User: How can an antibody grip a site that mixes aromatic side chains with both acidic and basic patches? The target is an MmcQ/YjbR family DNA-binding protein from the Terrabacteria group.

Target sequence: MTYERFRRLCLAQPEAEQVETWGEATFRVRGRIFAIASPEGQSVSLKASLDDQAGLVAMDPKTFSPSAYTGRFGWVRVRLAGLGVELGEKLVRNAWERTAPRRLVGQNARRR

Starting Fv: VH: EVQLVESGGGLIQPGGSLRLSCVVSGFTVSSYAMSWIRQAPGKGLEWVSVIYRKGKTKYADSVKGRFTISRDSSQNTLYLQMNSLRAEDTAVYYCARIFLIIDAWGQGTLVTVSS VL: DIQMTQSPSPLSASVGDRVTITCQASQDIRSILNWYQQKPGKAPKLLIHDAADLAAGVPSRFSGSGSGTDFTFTISSLQPEDIATYYCQQIYKYTLTFGGGTKVEIK

The predicted pose of the binder on its target:
Amino acid sequence: MTYERFRRLCLAQPEAEQVETWGEATFRVRGRIFAIASPEGQSVSLKASLDDQAGLVAMDPKTFSPSAYTGRFGWVRVRLAGLGVELGEKLVRNAWERTAPRRLVGQNARRR
Amino acid sequence: EVQLVESGGGLIQPGGSLRLSCVVSGFTVSSYAMSWIRQAPGKGLEWVSVIYRKGKTKYADSVKGRFTISRDSSQNTLYLQMNSLRAEDTAVYYCARIFLIIDAWGQGTLVTVSS
Amino acid sequence: DIQMTQSPSPLSASVGDRVTITCQASQDIRSILNWYQQKPGKAPKLLIHDAADLAAGVPSRFSGSGSGTDFTFTISSLQPEDIATYYCQQIYKYTLTFGGGTKVEIK
């Protein structure tokens, strides 16, 4: 997956916005961060759980590793070159769902 | 394992110069924003300088024009060149890796500026 | 520069007390605020990131809240091992600023 594809997936989430923080693109919903991407970077970081992080790392350790941004709390680092579009869409949506207010998550689920 | 080891601190007279080094391991020094943070004895934490991944630098107003942050990827080392040192520059200087949080700290190196 | 005003500056409390520390930013920093604990002779330790998210291994008696300019850090029941200085820290956009610190002491 390319950086621009990843950026578009993040911004497609309901009420998502991009906020630059120290040269990193941070993606936020209602002010809360769910993803980080460097414009020139080959890697991104996504909010997940410790269980999901462990599973992703076990499945593909070349693509997935703990993030430097709170990786000890389940944030996962993802090499974009190893990330397929379908899994990427799922991971971005899951990161958004873990971050957004419960009411907004419920509204999004009804639209699907 | 991520490690940051500062060195180069010591006793220096006002107006003097000193260069601090921070050797990093477990990552490439240019892959993250890197910062110097200081703490005067008995005082709070003070941000000093940053070098971003792309090489742009910024400085606190208290050190601007006197201090220079730099890095050398071949030696995996961060530097702080400190010129025109003043008594108020006396502090423990920490090397820090930044990824939206201060993700890792060194142990610090003491700089004492005294006549 | 974004200024961070932290209060109270020193704080004295008994074991079991609820401790509250506030931090005010000079401009809207969204939720881009961290809380650190520093014990004497040690480097600071991250407790809370993004205003309210606890770091791994941090006891649940610690919490954070707030957004915009006003932020609160709470210890619900103070323990002897919580003697430390606490700092808020913003990292909004291109600057990094610490609050002045709050030294917490046991009576």

Model: It has to cover the rings while giving nearby charges suitable partners. Antibody residues here carry HC or LC for heavy or light chain, unprefixed residues are the target's, and numbering is sequential along each chain. All structures and outcomes come from computation, not experiment.

At the start, both chains surround W22, CDR-H3 lies against Y69, and CDR-L2 touches F73 while offering aspartates to R28, R32 and K47.

User: Would one expect the candidate LC D50N/LC L96V to bind less well than the start?

Model: Yes, it is predicted to bind far less well. LC D50 forms salt bridges with R28 and R32, which neutral asparagine cannot, and valine shortens the side chain resting on W22. Either change could matter, but this candidate has no reliable modelled arrangement to inspect.

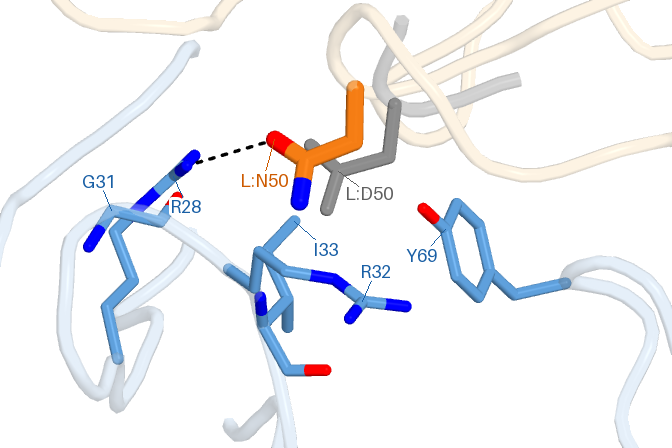
LC D50N near R28, R32 and I33, with the old side chain gray, the new one orange and target residues blue. Throughout, dashed lines are the polar contacts of just the one model drawn; only those that persist from model to model count as bonds in the text.

User: Is binding worse or better with HC D103Y/LC T95V?

Model: Far worse, by prediction. Originally, HC D103 touches A68 and the LC T95 backbone hydrogen-bonds to W22. The candidate cannot be placed confidently on the target, so the cause stays open.

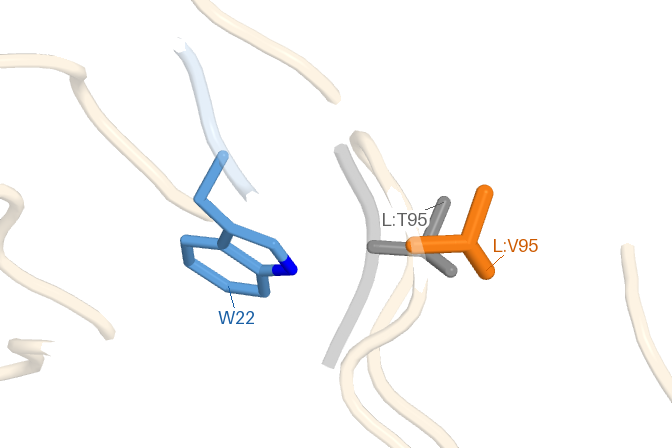
LC T95V beside target W22.

User: What's the likely effect of LC Y94P/LC T95V?

Model: Likely a loss in binding, so the start stays. Proline gives up the hydrogen bond from LC Y94 to E20 and only grazes W22. The backbone bond from LC 95 to W22 also goes, although LC I91 gains one. Proline may distort the loop, but its effect is not isolated.

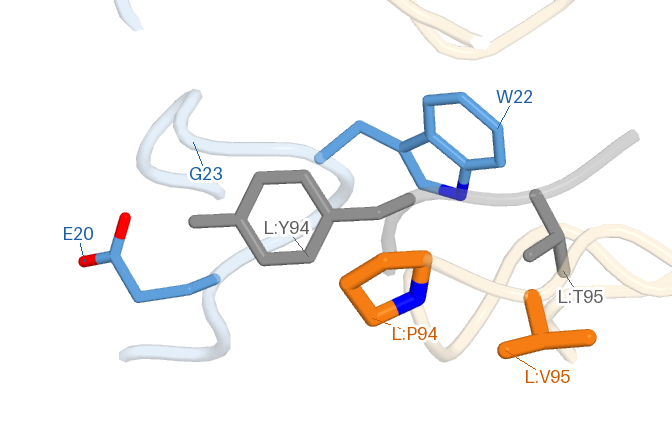
LC Y94P/LC T95V near E20, W22 and G23.

User: Rank HC Y52Q/LC I91L against the start: which binds more strongly?

Model: Neither; they are predicted to be equivalent, and the pair is dropped. Glutamine loses the contact of HC Y52 with W22, while leucine maintains that of LC I91. LC Y94 settles against W22 and G23, perhaps compensating.

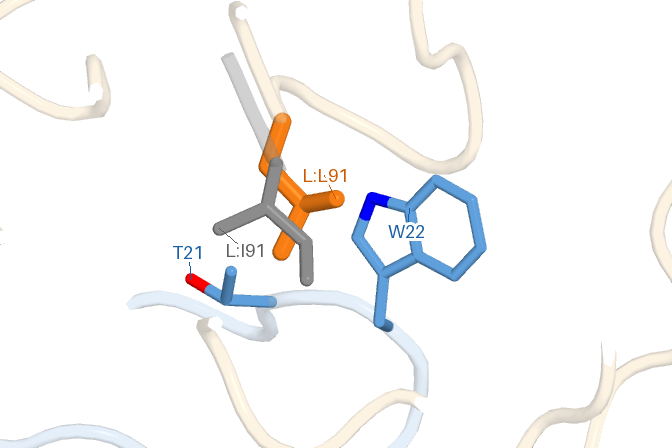
LC I91L beside T21 and W22.

User: Is complex formation favoured or disfavoured by HC I98T/LC S31A/LC I32S?

Model: Favoured in the prediction, making this the best design so far. LC S32 hydrogen-bonds to R28, where isoleucine only pressed against it. LC A31 gives up serine's bond to R28 but nestles against G31 and R32, bonding backbone to backbone with G31. HC T98 still touches W22. A small hydroxyl plausibly suits the arginine better than a hydrocarbon does, though the mutations share the credit.

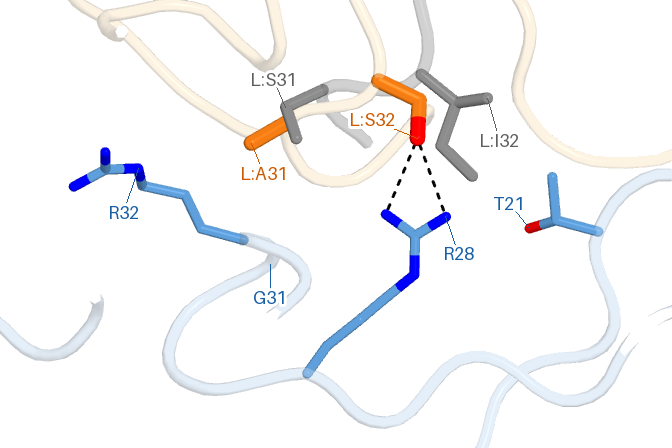
LC S31A/LC I32S near R28, G31 and R32.

User: HC F99I/LC T95N would impair recognition of the target. True?

Model: True, impaired recognition is predicted. HC F99 spans T21, W22, E24, I36 and Y69, whereas isoleucine reaches only Y69. LC N95 preserves the backbone bond to W22. Losing the broad ring therefore seems the likelier cause.

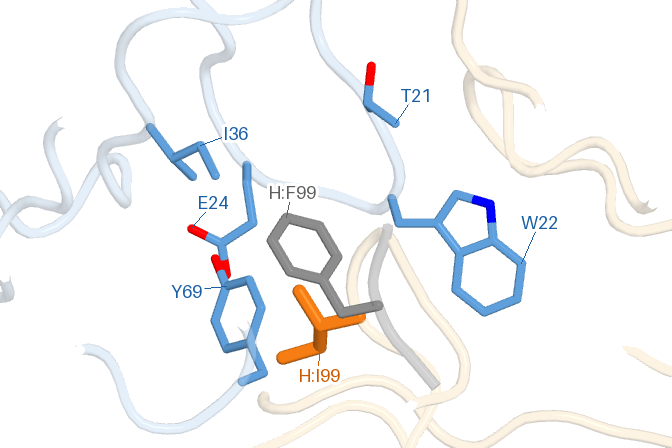
HC F99I among T21, W22, E24, I36 and Y69.

User: Would one expect HC Y52D/HC D103N to bind less well than the best design so far?

Model: No, comparable binding is expected, and neither is kept. Aspartate at HC 52 loses touch with W22, and asparagine at HC 103 loosens the contact with Y69. LC Y94 again moves onto W22, which may offset the missing tyrosine.

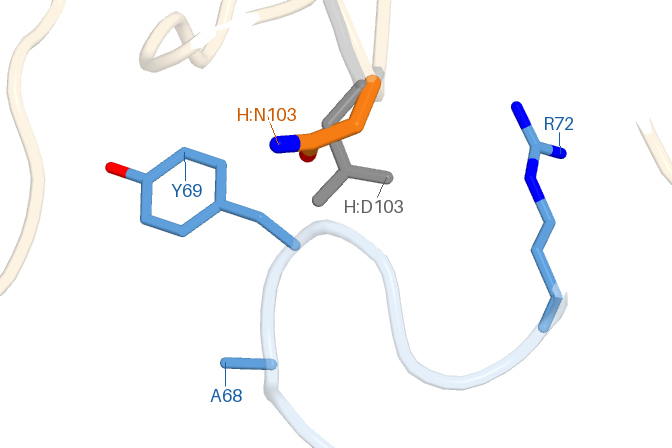
HC D103N near A68, Y69 and R72.

User: Is binding worse or better with HC R97L/LC Y94Q?

Model: Neither; predicted binding is about unchanged, so the design stays as it is. Leucine rests on Y69, which arginine only brushed, while LC 94 is marginal as either tyrosine or glutamine. Elsewhere, the HC A33 backbone loses its bond to Y69 and LC S67 gains one to the backbone of target R30. These shifts may cancel.

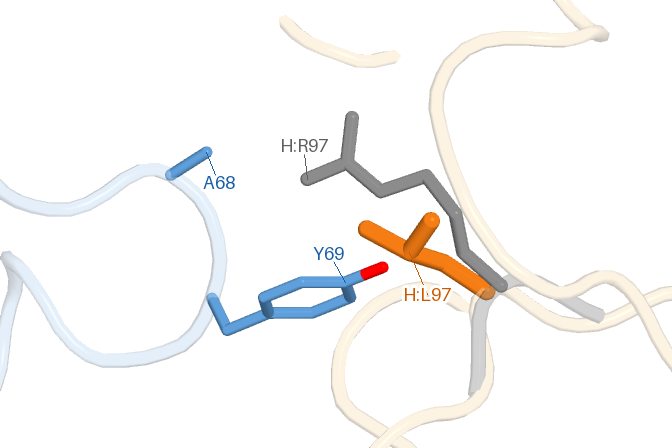
HC R97L beside A68 and Y69.

User: What's the likely effect of HC Y32E/LC A31K/LC D53M?

Model: Likely a large loss in binding, with no dependable modelled complex. The mutations remove a ring lying on A68 and Y69, put a long positive side chain beside R32, and delete the carboxylate bridging R32 and K47. A poorer charge match with the basic patch is a reasonable inference.

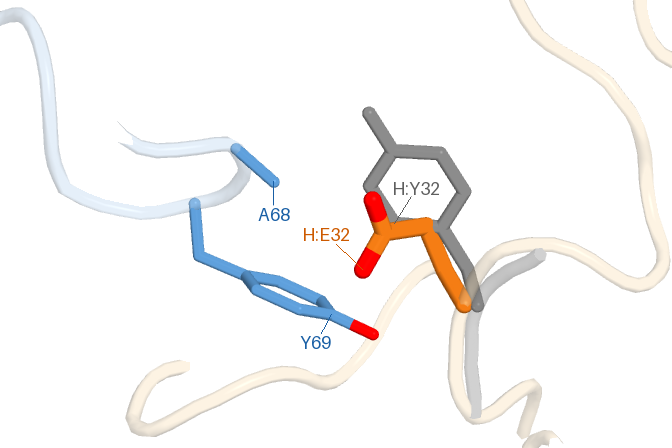
HC Y32E near A68 and Y69, overlaid on the earlier design's pose.

User: Which binds more strongly, LC S32H/LC Y92F or the best design so far?

Model: The best design so far, by a wide predicted margin. LC S32 hydrogen-bonds to R28, while LC Y92 lies against V19 and R28 and bonds to T21 through its backbone. Histidine may crowd the arginine, or the tyrosine hydroxyl may matter; the candidate's placement is too uncertain to tell.

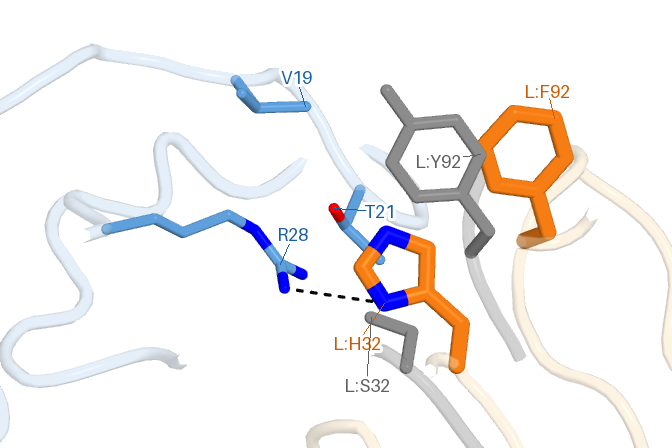
LC S32H/LC Y92F near V19, T21 and R28.

User: Does HC A33F/LC I91L favour or disfavour complex formation?

Model: It is predicted to favour it, and both mutations carry forward. HC F33 keeps alanine's W22 contact and backbone bond to Y69, and extends to E24. LC L91 stays on W22, and the LC Y94 backbone gains a bond there. Fuller coverage by the new ring is a plausible reason, since LC I91L appeared earlier in a neutral pair, but neither is tested alone.

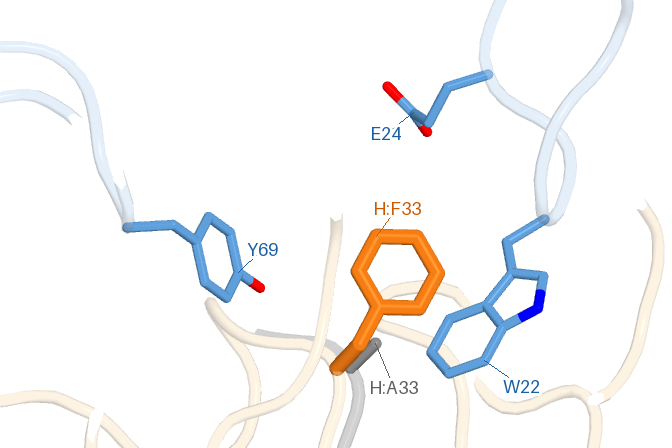
HC A33F among W22, E24 and Y69.

User: LC A55V/LC Y92R would impair recognition. True?

Model: True, according to the prediction. Arginine keeps the backbone bond to T21 and adds a bond to the E20 backbone, but loses tyrosine's packing against V19 and R28. Its charge may also sit poorly near R28. Valine touches F73 as alanine did, yet neighbouring LC A56 loses that contact.

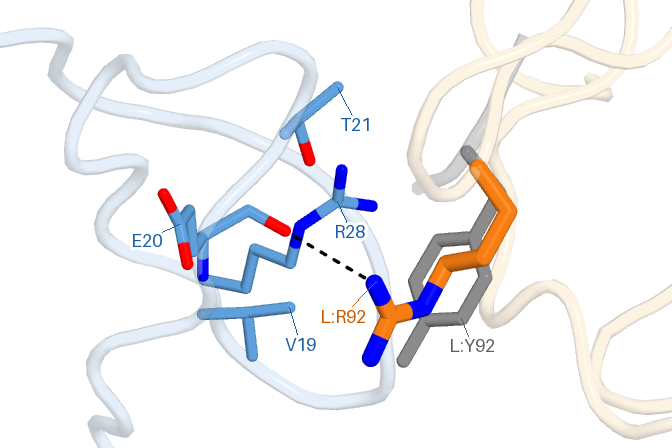
LC Y92R near V19, E20, T21 and R28.

User: Is HC Y52L/HC K58Y expected to bind less well than the best design so far?

Model: No, it is predicted to bind better, and it becomes the best design so far. Leucine retains the W22 contact that glutamine and aspartate lost at HC 52. HC Y58 also reaches W22, where lysine had no lasting contact. Together they may enclose the indole more fully. The HC T98 backbone gains a bond to Y69, although LC T95 loses its bond to W22.

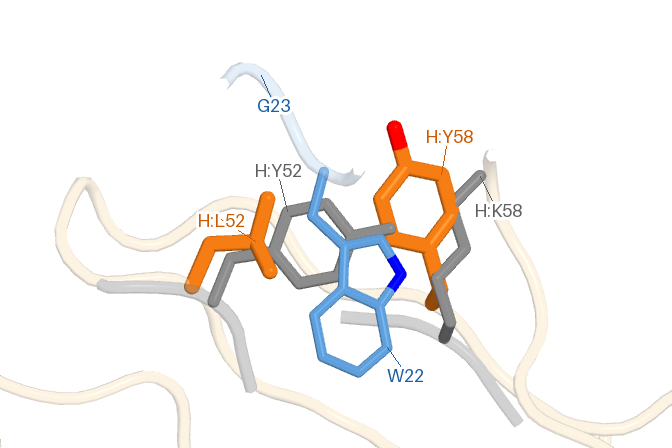
HC Y52L/HC K58Y beside W22 and G23.

User: Is binding worse or better with LC S32D/LC K93R?

Model: Predicted binding is far worse. Aspartate turns serine's hydrogen bond with R28 into a salt bridge, and arginine retains lysine's backbone bond to W22, so the local contacts do not explain it. Losses elsewhere may contribute: HC Y58 leaves W22, HC L100 leaves I33, and HC T98 loses its bond to Y69.

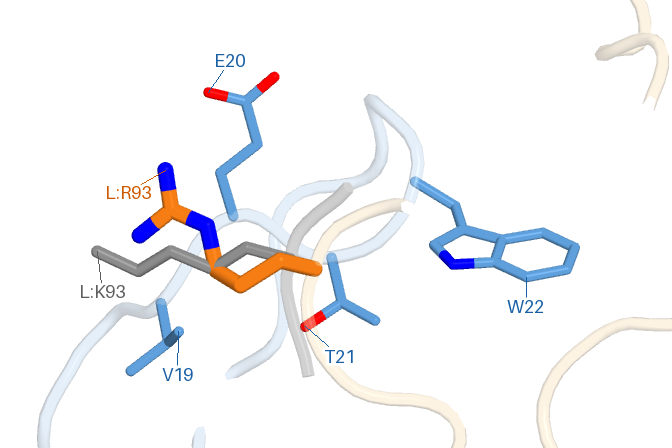
LC K93R near V19, E20, T21 and W22.

User: What's the likely effect of HC I101T/LC R30Q/LC T95S?

Model: A large loss in binding is likely. HC I101 lies across Y69, T70 and F73, and the smaller, polar threonine holds none of them. LC Q30 touches R28 and G31 but lacks arginine's salt bridge to E17. LC 95 goes from grazing W22 to no stable contact. Lost packing and lost charge pairing could both contribute.

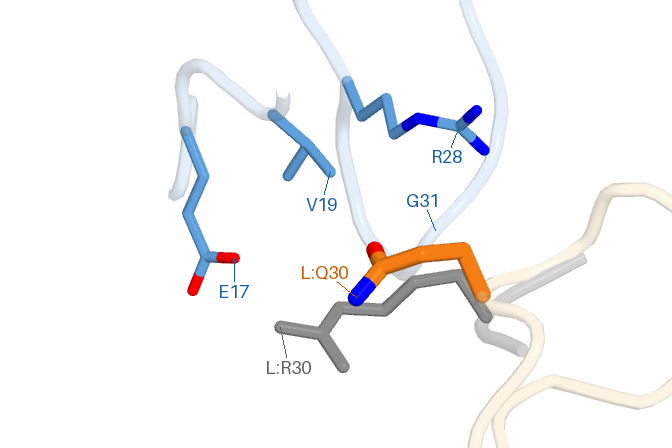
LC R30Q near E17, R28 and G31.

User: How does HC D103I/LC T95W rank against the best design so far?

Model: The best design so far is predicted to bind far more strongly. Isoleucine touches Y69 as aspartate did, while tryptophan loses threonine's faint contact with W22. HC Y32 slips off Y69, and the HC F33 and HC T98 backbones lose their bonds to it, suggesting an indirect disturbance of the loops.

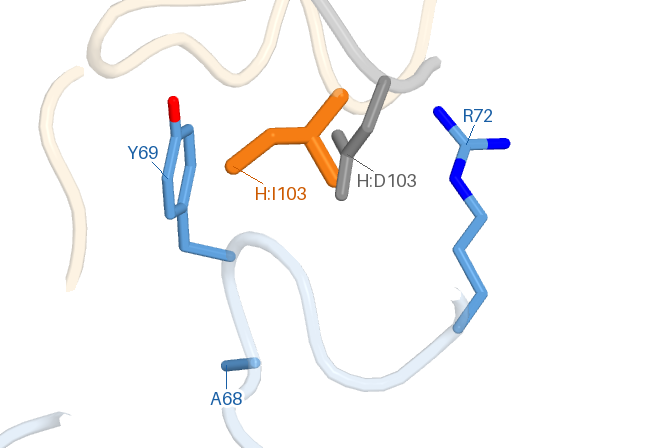
HC D103I near A68, Y69 and R72.

User: Which design comes out best overall?

Model: The one carrying HC A33F/Y52L/K58Y/I98T and LC S31A/I32S/I91L. It is predicted to bind far better than the start, and its interface is modelled with confidence.

Final Fv: VH: EVQLVESGGGLIQPGGSLRLSCVVSGFTVSSYFMSWIRQAPGKGLEWVSVILRKGKTYYADSVKGRFTISRDSSQNTLYLQMNSLRAEDTAVYYCARTFLIIDAWGQGTLVTVSS VL: DIQMTQSPSPLSASVGDRVTITCQASQDIRASLNWYQQKPGKAPKLLIHDAADLAAGVPSRFSGSGSGTDFTFTISSLQPEDIATYYCQQLYKYTLTFGGGTKVEIK

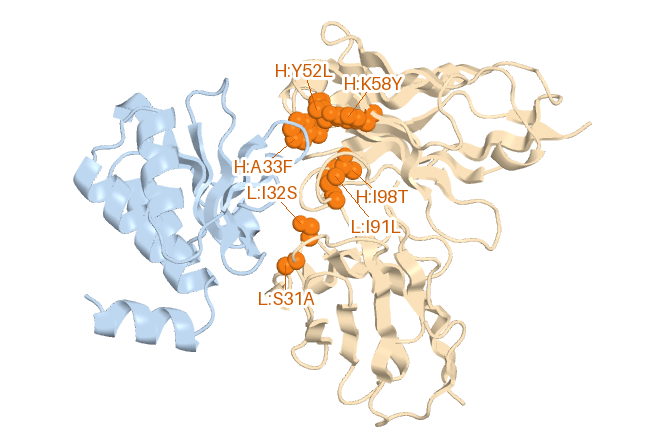
The final complex, with the target pale blue, the binder pale orange and side chains that differ from the start as orange spheres.

User: So what does this target want from a binder?

Model: The predictions favour a largely hydrophobic enclosure for W22: rings at HC 33, HC 58 and HC 99, supported by aliphatic HC V50, HC L52, LC L91 and LC L96. Around Y69 and F73, they favour nonpolar packing from HC I101, a ring at HC 32, and backbone hydrogen bonds from HC F33 and HC T98.

At the basic patch, the favoured design keeps acidic LC D50 and LC D53, with small, neutral residues at LC 31 and LC 32 and tyrosine at LC 92. Basic LC R30, HC R53 and HC K54 meet E17, E24 and E40, respectively.

Because the mutations come in groups, rules for single positions remain inferences. The predictions argue against shrinking HC F99 or HC I101, neutralising those LC charges, or putting bulk or charge at LC 32, even when a salt bridge results. They also favour leaving LC T95 alone and avoiding bulky hydrophobic residues at HC 103: every candidate making either change fares worse, however modest the direct contacts look.